A tyrosine in a loop of the target, a DUF427 domain-containing protein from a Rhodospirillaceae bacterium, meets two helices of a 78-residue minibinder. All structures and binding outcomes here are computed predictions, not laboratory measurements.

Target sequence: MSNKSPGFERKPDYPLSISKADGRVQVMYRGEKLAESTRALRMTESTYDPVFYIPKGDVRLELLEATDHSTHCPFKGDASYWSIASGGATAVNAVWAYETPYDEVAEITGALAFYASKVDAIEFDAN

Starting binder: MSEEERREEIRELLFELAEDIEFMMQNYAARVRASMLRYFARNPGDDERLLRYLGRVARTVEEPSLKRLVEKIMRLVQ

Backbone model:
Amino acid sequence: MSNKSPGFERKPDYPLSISKADGRVQVMYRGEKLAESTRALRMTESTYDPVFYIPKGDVRLELLEATDHSTHCPFKGDASYWSIASGGATAVNAVWAYETPYDEVAEITGALAFYASKVDAIEFDAN
Amino acid sequence: MSEEERREEIRELLFELAEDIEFMMQNYAARVRASMLRYFARNPGDDERLLRYLGRVARTVEEPSLKRLVEKIMRLVQ
């Protein structure tokens, strides 16, 4: 079944691109390395700062707790959320993913993104 | 960044935020917020009022791209 974005239908020139990050991404939270990946995707969207989308296999999922929070983007679909629970602290809804994204951004299916403001660092070392 | 460049960037981002909120959320509250953001873009000078208003927007706008944009504008204003 097609899952076409109503956003791109109405605004086909909306700036959004996805590419391989071509490097190593690391996400740090309270002394823990939550993620480390050489397989991350980099999304640039509109004039926003880039976002890394990291495959679940490269994330310490045992430190994440799924929540009931959800948001909607007409270009990407419905986002699901996780909180980070590590070291006696909780970063509420600090992680999101599009589990069933629209066709136009299918590449990010299930990959996790982190709010930079809710983690200690998102570091990128380019190849 | 010069103060002039910072002010122009704030202005441009406020117009972008207004447009994106209105397009992405498509409800009455979004239209009201878009109108207020455009007002601030056209009427610069009171950063305290703007920051207070952006704080209210940040508490109600949860879509990741929109939330990140609001936070970026707040950093530029501060």

That tyrosine is target Tyr48. Every mutation is made in the binder and judged against the baseline, the best design so far.

## Trial 1: Pro64→Met

Q: Binder Pro64, at the start of helix 4, rests against target Trp96. Is Pro64→Met predicted to let the binder engage the target more strongly?

A: No, far less strongly, and no reliable pose emerges. Proline's compact, rigid ring may both fit the tryptophan and set the start of the helix.

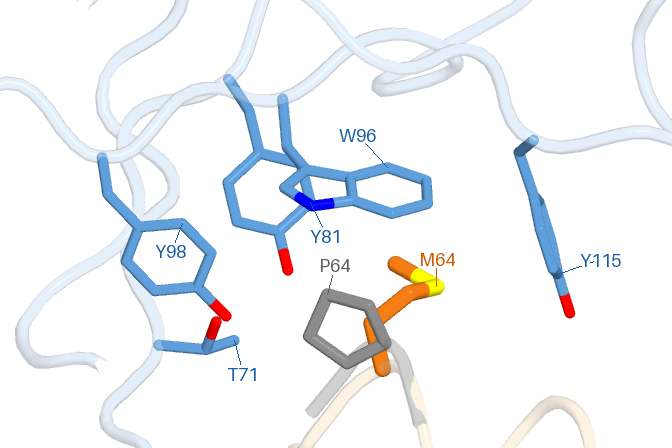
Pro64→Met, with the old side chain gray, the new one orange and target residues, including Trp96 and Tyr115, blue. These views use one predicted model apiece and draw its polar contacts as dashes; the text goes by what most predictions agree on, which may be fewer bonds.

## Trial 2: Arg7→Leu and Glu63→Gln

Q: Binder Arg7 has no steady target contact, while loop residue Glu63 touches target Cys73 and forms a salt bridge with target Lys76. Might Arg7→Leu with Glu63→Gln make a weaker binder?

A: Yes, a much weaker one in the prediction, with uncertain placement. Losing the negative charge beside the lysine is a plausible cause, but the two mutations cannot be separated.

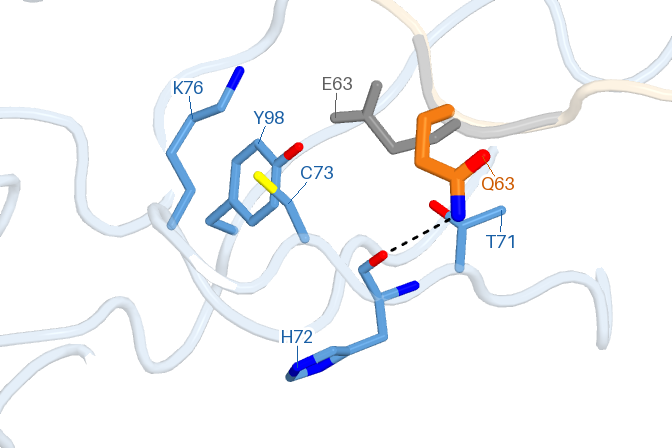
Glu63→Gln near target Cys73 and Lys76.

## Trial 3: Leu66→Phe

Q: Binder Leu66, in helix 4, only grazes target Tyr48. Is the Leu66→Phe variant expected to bind more tightly than the baseline?

A: No, less tightly. Its contacts cannot be assigned with confidence, though the bulkier ring may crowd its surroundings.

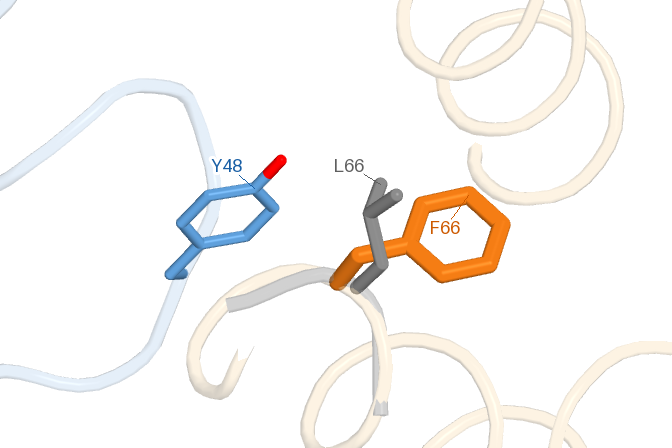
Leu66→Phe beside target Tyr48.

## Trial 4: Glu19→Ile

Q: Binder Glu19, in helix 1, lightly brushes target Lys11. Does Glu19→Ile improve predicted binding?

A: No, it makes it worse and leaves the pose in doubt. Even with little direct contact, glutamate may offer the lysine a charge attraction that isoleucine cannot.

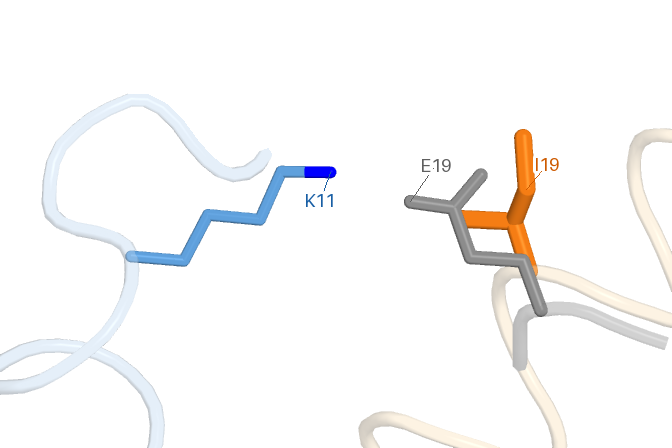
Glu19→Ile beside target Lys11.

## Trial 5: Glu63→His

Q: Binder Glu63 reaches from its loop to target Cys73 and Lys76. Should Glu63→His go forward in affinity maturation?

A: No; it seems to undermine predicted binding severely, and no dependable pose remains. A mostly neutral ring is probably a poor partner for the lysine.

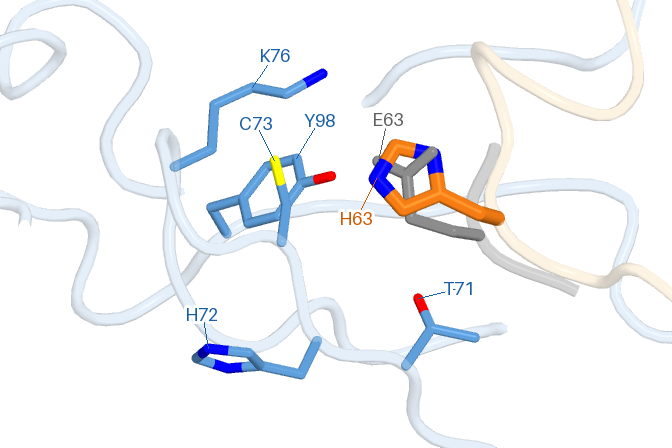
Glu63→His near target Cys73, Lys76 and Tyr98.

## Trial 6: Leu13→His

Q: Binder Leu13, in helix 1, makes no lasting target contact. Is the Leu13→His variant predicted to bind less or more avidly than the baseline?

A: About equally avidly, so leucine stays. Histidine finds no steady partner either, which may explain the tolerance. Elsewhere, binder Lys72 settles against target Asp49.

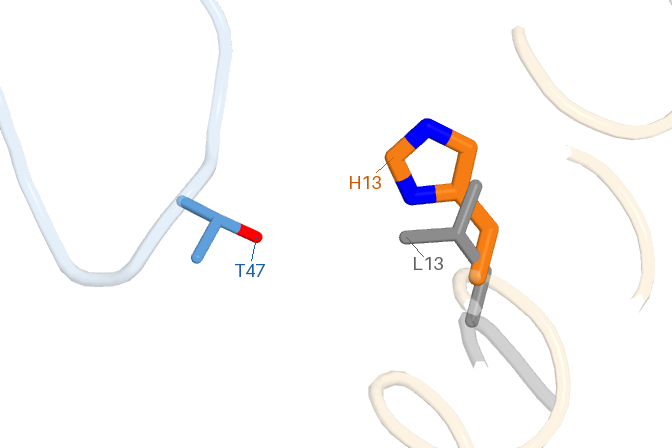
Leu13→His near target Thr47.

## Trial 7: Glu63→Asp

Q: Binder Glu63 lies against target Cys73 and pairs with target Lys76. Will the shorter acid of Glu63→Asp let the binder engage the target more strongly?

A: No, predicted binding is far weaker, with no trustworthy placement. Charge alone appears insufficient in this baseline, so side-chain geometry may matter too.

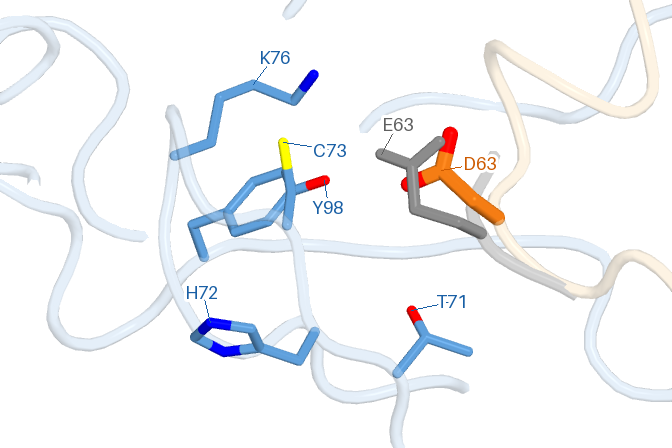
Glu63→Asp near target Cys73 and Lys76.

## Trial 8: Asp20→Asn

Q: Binder Asp20, in helix 1, hydrogen-bonds to target Tyr48. Could Asp20→Asn make this a weaker binder?

A: Yes, it is computed to be weaker, and its pose is unclear. The neutral amide probably accepts a hydrogen bond from the tyrosine hydroxyl less well than the carboxylate does.

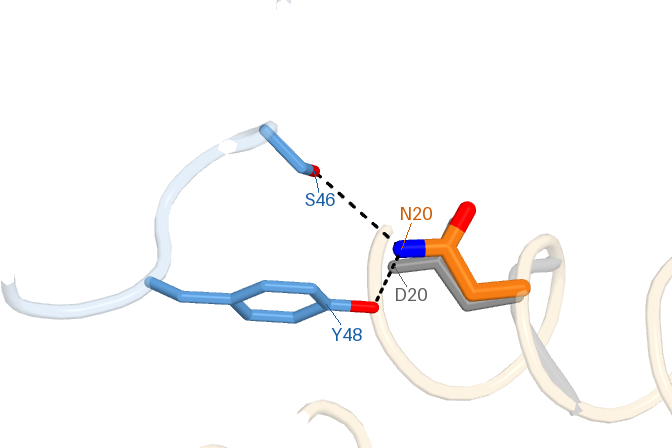
Asp20→Asn beside target Ser46 and Tyr48.

## Trial 9: Leu69→Val

Q: Binder Leu69, in helix 4, leans on target Tyr48. Does the Leu69→Val variant bind more tightly than the baseline in the prediction?

A: Yes, far more tightly, and it becomes the baseline. Valine still touches the tyrosine. Binder Asp20 gains a hydrogen bond to target Ser46, and binder Met24 and Arg68 reach target Cys73 and Val51, respectively. Binder Glu16 lets go of target Thr47, and binder Ser65 of target Tyr48. The smaller side chain may let both helices settle into a better fit.

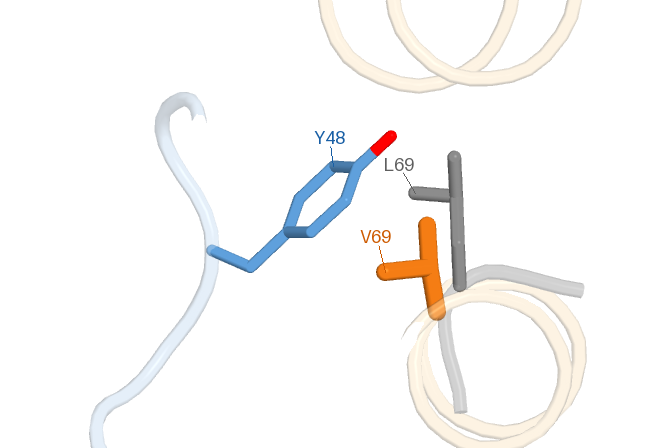
Leu69→Val beside target Tyr48.

## Trial 10: Val61→Lys

Q: Binder Val61, in the loop before helix 4, has no regular partner on the target. Does Val61→Lys improve modelled binding?

A: No, it makes it much worse. With no credible pose, the contacts do not explain why.

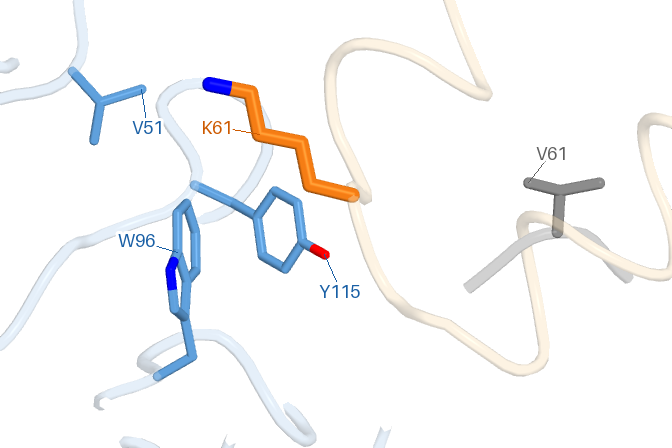
Val61→Lys, overlaid on the baseline pose, with target Val51, Trp96 and Tyr115.

## Trial 11: Ser65→Val

Q: Binder Ser65, in helix 4, hydrogen-bonds to target Glu45 and Lys76. Does Ser65→Val belong in affinity maturation?

A: It is optional; predicted binding seems unaffected, and serine stays. Valine nestles against target Glu45 and Tyr48. Binder Leu13 now touches that tyrosine, while binder Glu16 hydrogen-bonds to it through the backbone and meets target Ser46. These gains may offset the lost hydrogen bonds.

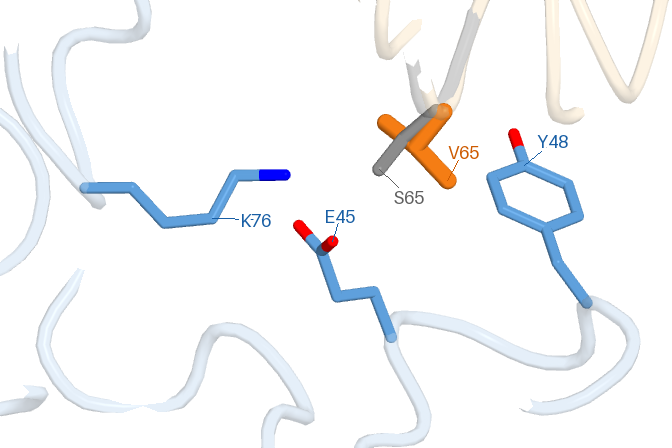
Ser65→Val among target Glu45, Tyr48 and Lys76.

## Trial 12: Phe23→Tyr

Q: Binder Phe23, in helix 1, sits against target Arg10, Lys11 and Phe75. Is the Phe23→Tyr variant expected to bind less or more avidly than the baseline?

A: Less avidly. Tyrosine keeps those contacts and adds a hydrogen bond to the backbone of target Lys11. Taking its hydroxyl out of water may cost more than that bond returns.

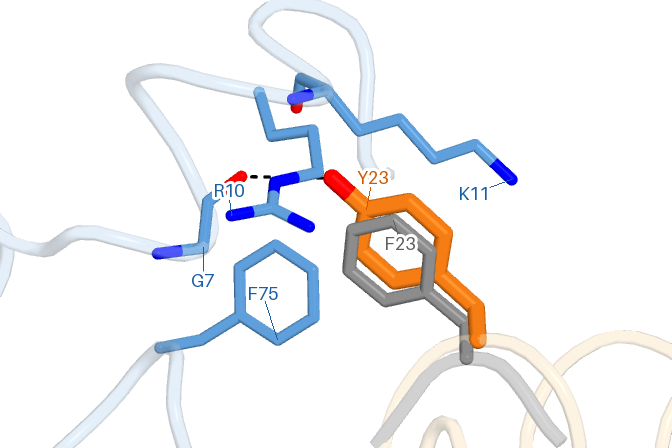
Phe23→Tyr with target Arg10, Lys11 and Phe75.

## Trial 13: Val61→Lys and Glu62→Met

Q: In the binder loop, Val61 lacks a steady target contact, while Glu62 touches and hydrogen-bonds to target His69 and bonds through its backbone to target Tyr81. Will Val61→Lys with Glu62→Met let the binder engage more strongly?

A: Yes, predicted binding is stronger, and both join the baseline. Binder Lys61 hydrogen-bonds to the backbone of target Ser70 and lies along target Thr71, while binder Met62 only skims target Thr71 and Tyr81. Binder Glu16 and Ser65 gain contact with target Tyr48. Since the lysine alone fares badly, replacing its glutamate neighbour may free it to reach the target. The methionine is not tested alone.

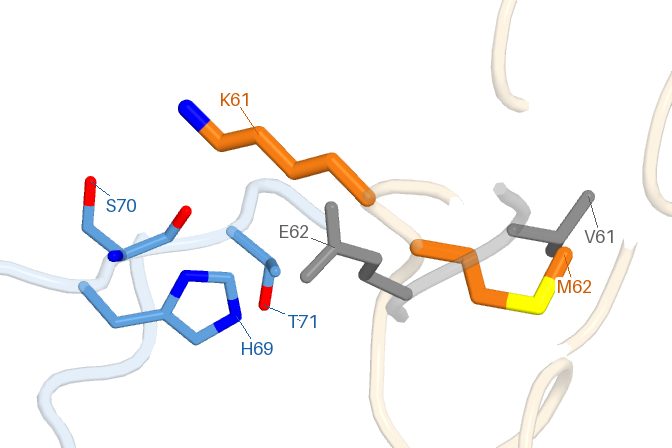
Val61→Lys and Glu62→Met near target His69, Ser70 and Thr71.

## Trial 14: Arg33→Met

Q: Binder Arg33, in helix 2, has no sustained target contact. Might Arg33→Met weaken the binder?

A: It is predicted to be stronger, in fact, and becomes the baseline. Methionine also stays clear of the target. Binder Lys61 picks up target His69, while binder Ser65 loses its contact with target Tyr48 and its hydrogen bond to target Lys76. These shifts do not readily explain the gain, which may come through the binder's own fold.

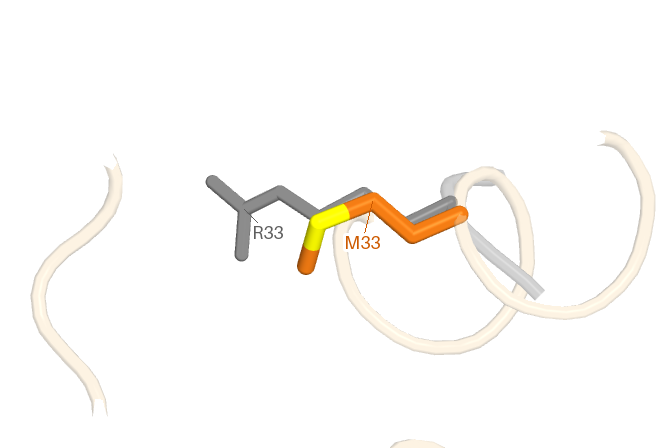
Arg33→Met, with no target residue close enough to draw.

## Trial 15: Arg68→Tyr

Q: Binder Arg68, in helix 4, hydrogen-bonds to the backbone of target Asp49 and Pro50 and presses on target Val51 and Tyr115. Is the Arg68→Tyr variant computed to bind more tightly than the baseline?

A: No, less tightly. The ring touches target Val51, Trp96, Tyr115 and Ala116, but the backbone bonds are gone. They seem to be worth more than the added packing.

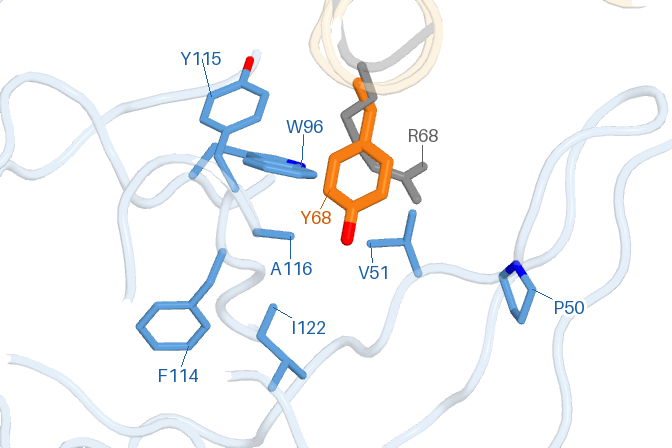
Arg68→Tyr among target Pro50, Val51, Trp96 and Tyr115.

## Trial 16: Lys61→Glu and Glu63→Asp

Q: In the binder loop, Lys61 contacts target His69, Thr71 and the Ser70 backbone, while Glu63 meets target Cys73 and Lys76 near the like charge of target Glu45. Does Lys61→Glu with Glu63→Asp improve predicted binding?

A: No, it makes it worse. Binder Glu61 hardly reaches the target loop. Binder Asp63 keeps the same neighbours, salt bridge included, and adds a hydrogen bond to target Tyr98. Binder Pro64 meets target Tyr81, and binder Ser65 regains its bond to target Lys76. Losing the contacts at binder position 61 may outweigh these gains, but neither mutation is isolated here.

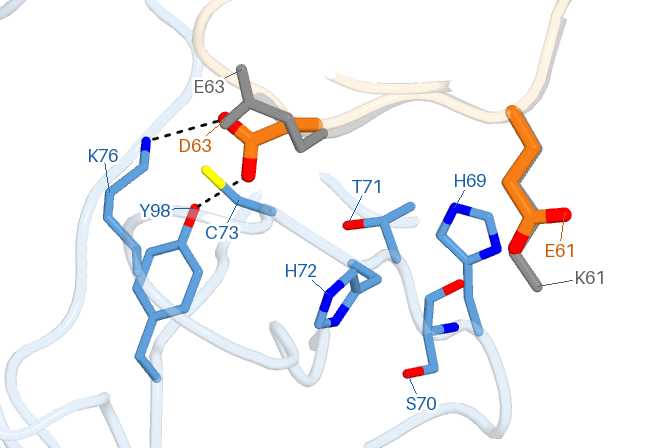
Lys61→Glu and Glu63→Asp near target Ser70, Lys76 and Tyr98.

## What the target asks of a binder

The best design carries Arg33→Met, Val61→Lys, Glu62→Met and Leu69→Val. It is predicted to bind far better than the start, with a confidently modelled interface.

Final binder: MSEEERREEIRELLFELAEDIEFMMQNYAARVMASMLRYFARNPGDDERLLRYLGRVARTKMEPSLKRVVEKIMRLVQ

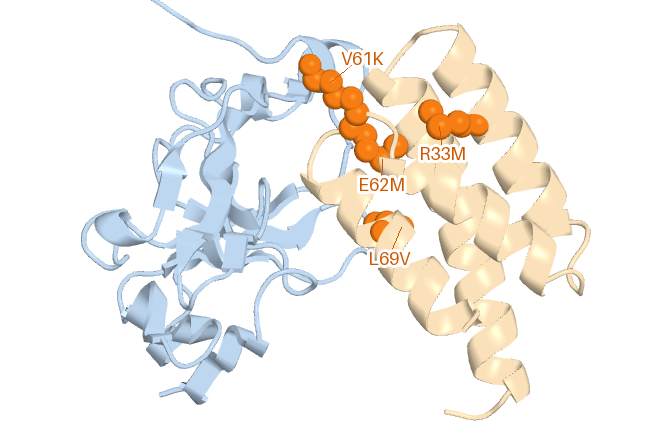
The final complex, with the target pale blue, the binder pale orange and side chains that differ from the start as orange spheres.

Around target Tyr48, the predictions favor a compact hydrophobic residue at binder position 69 and a carboxylate at position 20, which also reaches target Ser46. On the rest of helix 1, they prefer the nonpolar ring of binder Phe23 against target Arg10, Lys11 and Phe75, and acidic binder Glu19 beside that lysine.

In the loop and helix 4, they favor binder Glu63 paired with target Lys76, binder Pro64 on target Trp96, and binder Arg68 donating hydrogen bonds to the target backbone. Binder Lys61 is favored only alongside Met62, and binder Met33 helps from outside the interface. Binder positions 13 and 65 tolerate the mutations tried.

The predictions argue against neutralizing the acids at binder positions 19, 20 and 63, shortening Glu63, enlarging Pro64 or Leu66, and placing tyrosine at 23 or 68, even though it adds contacts there.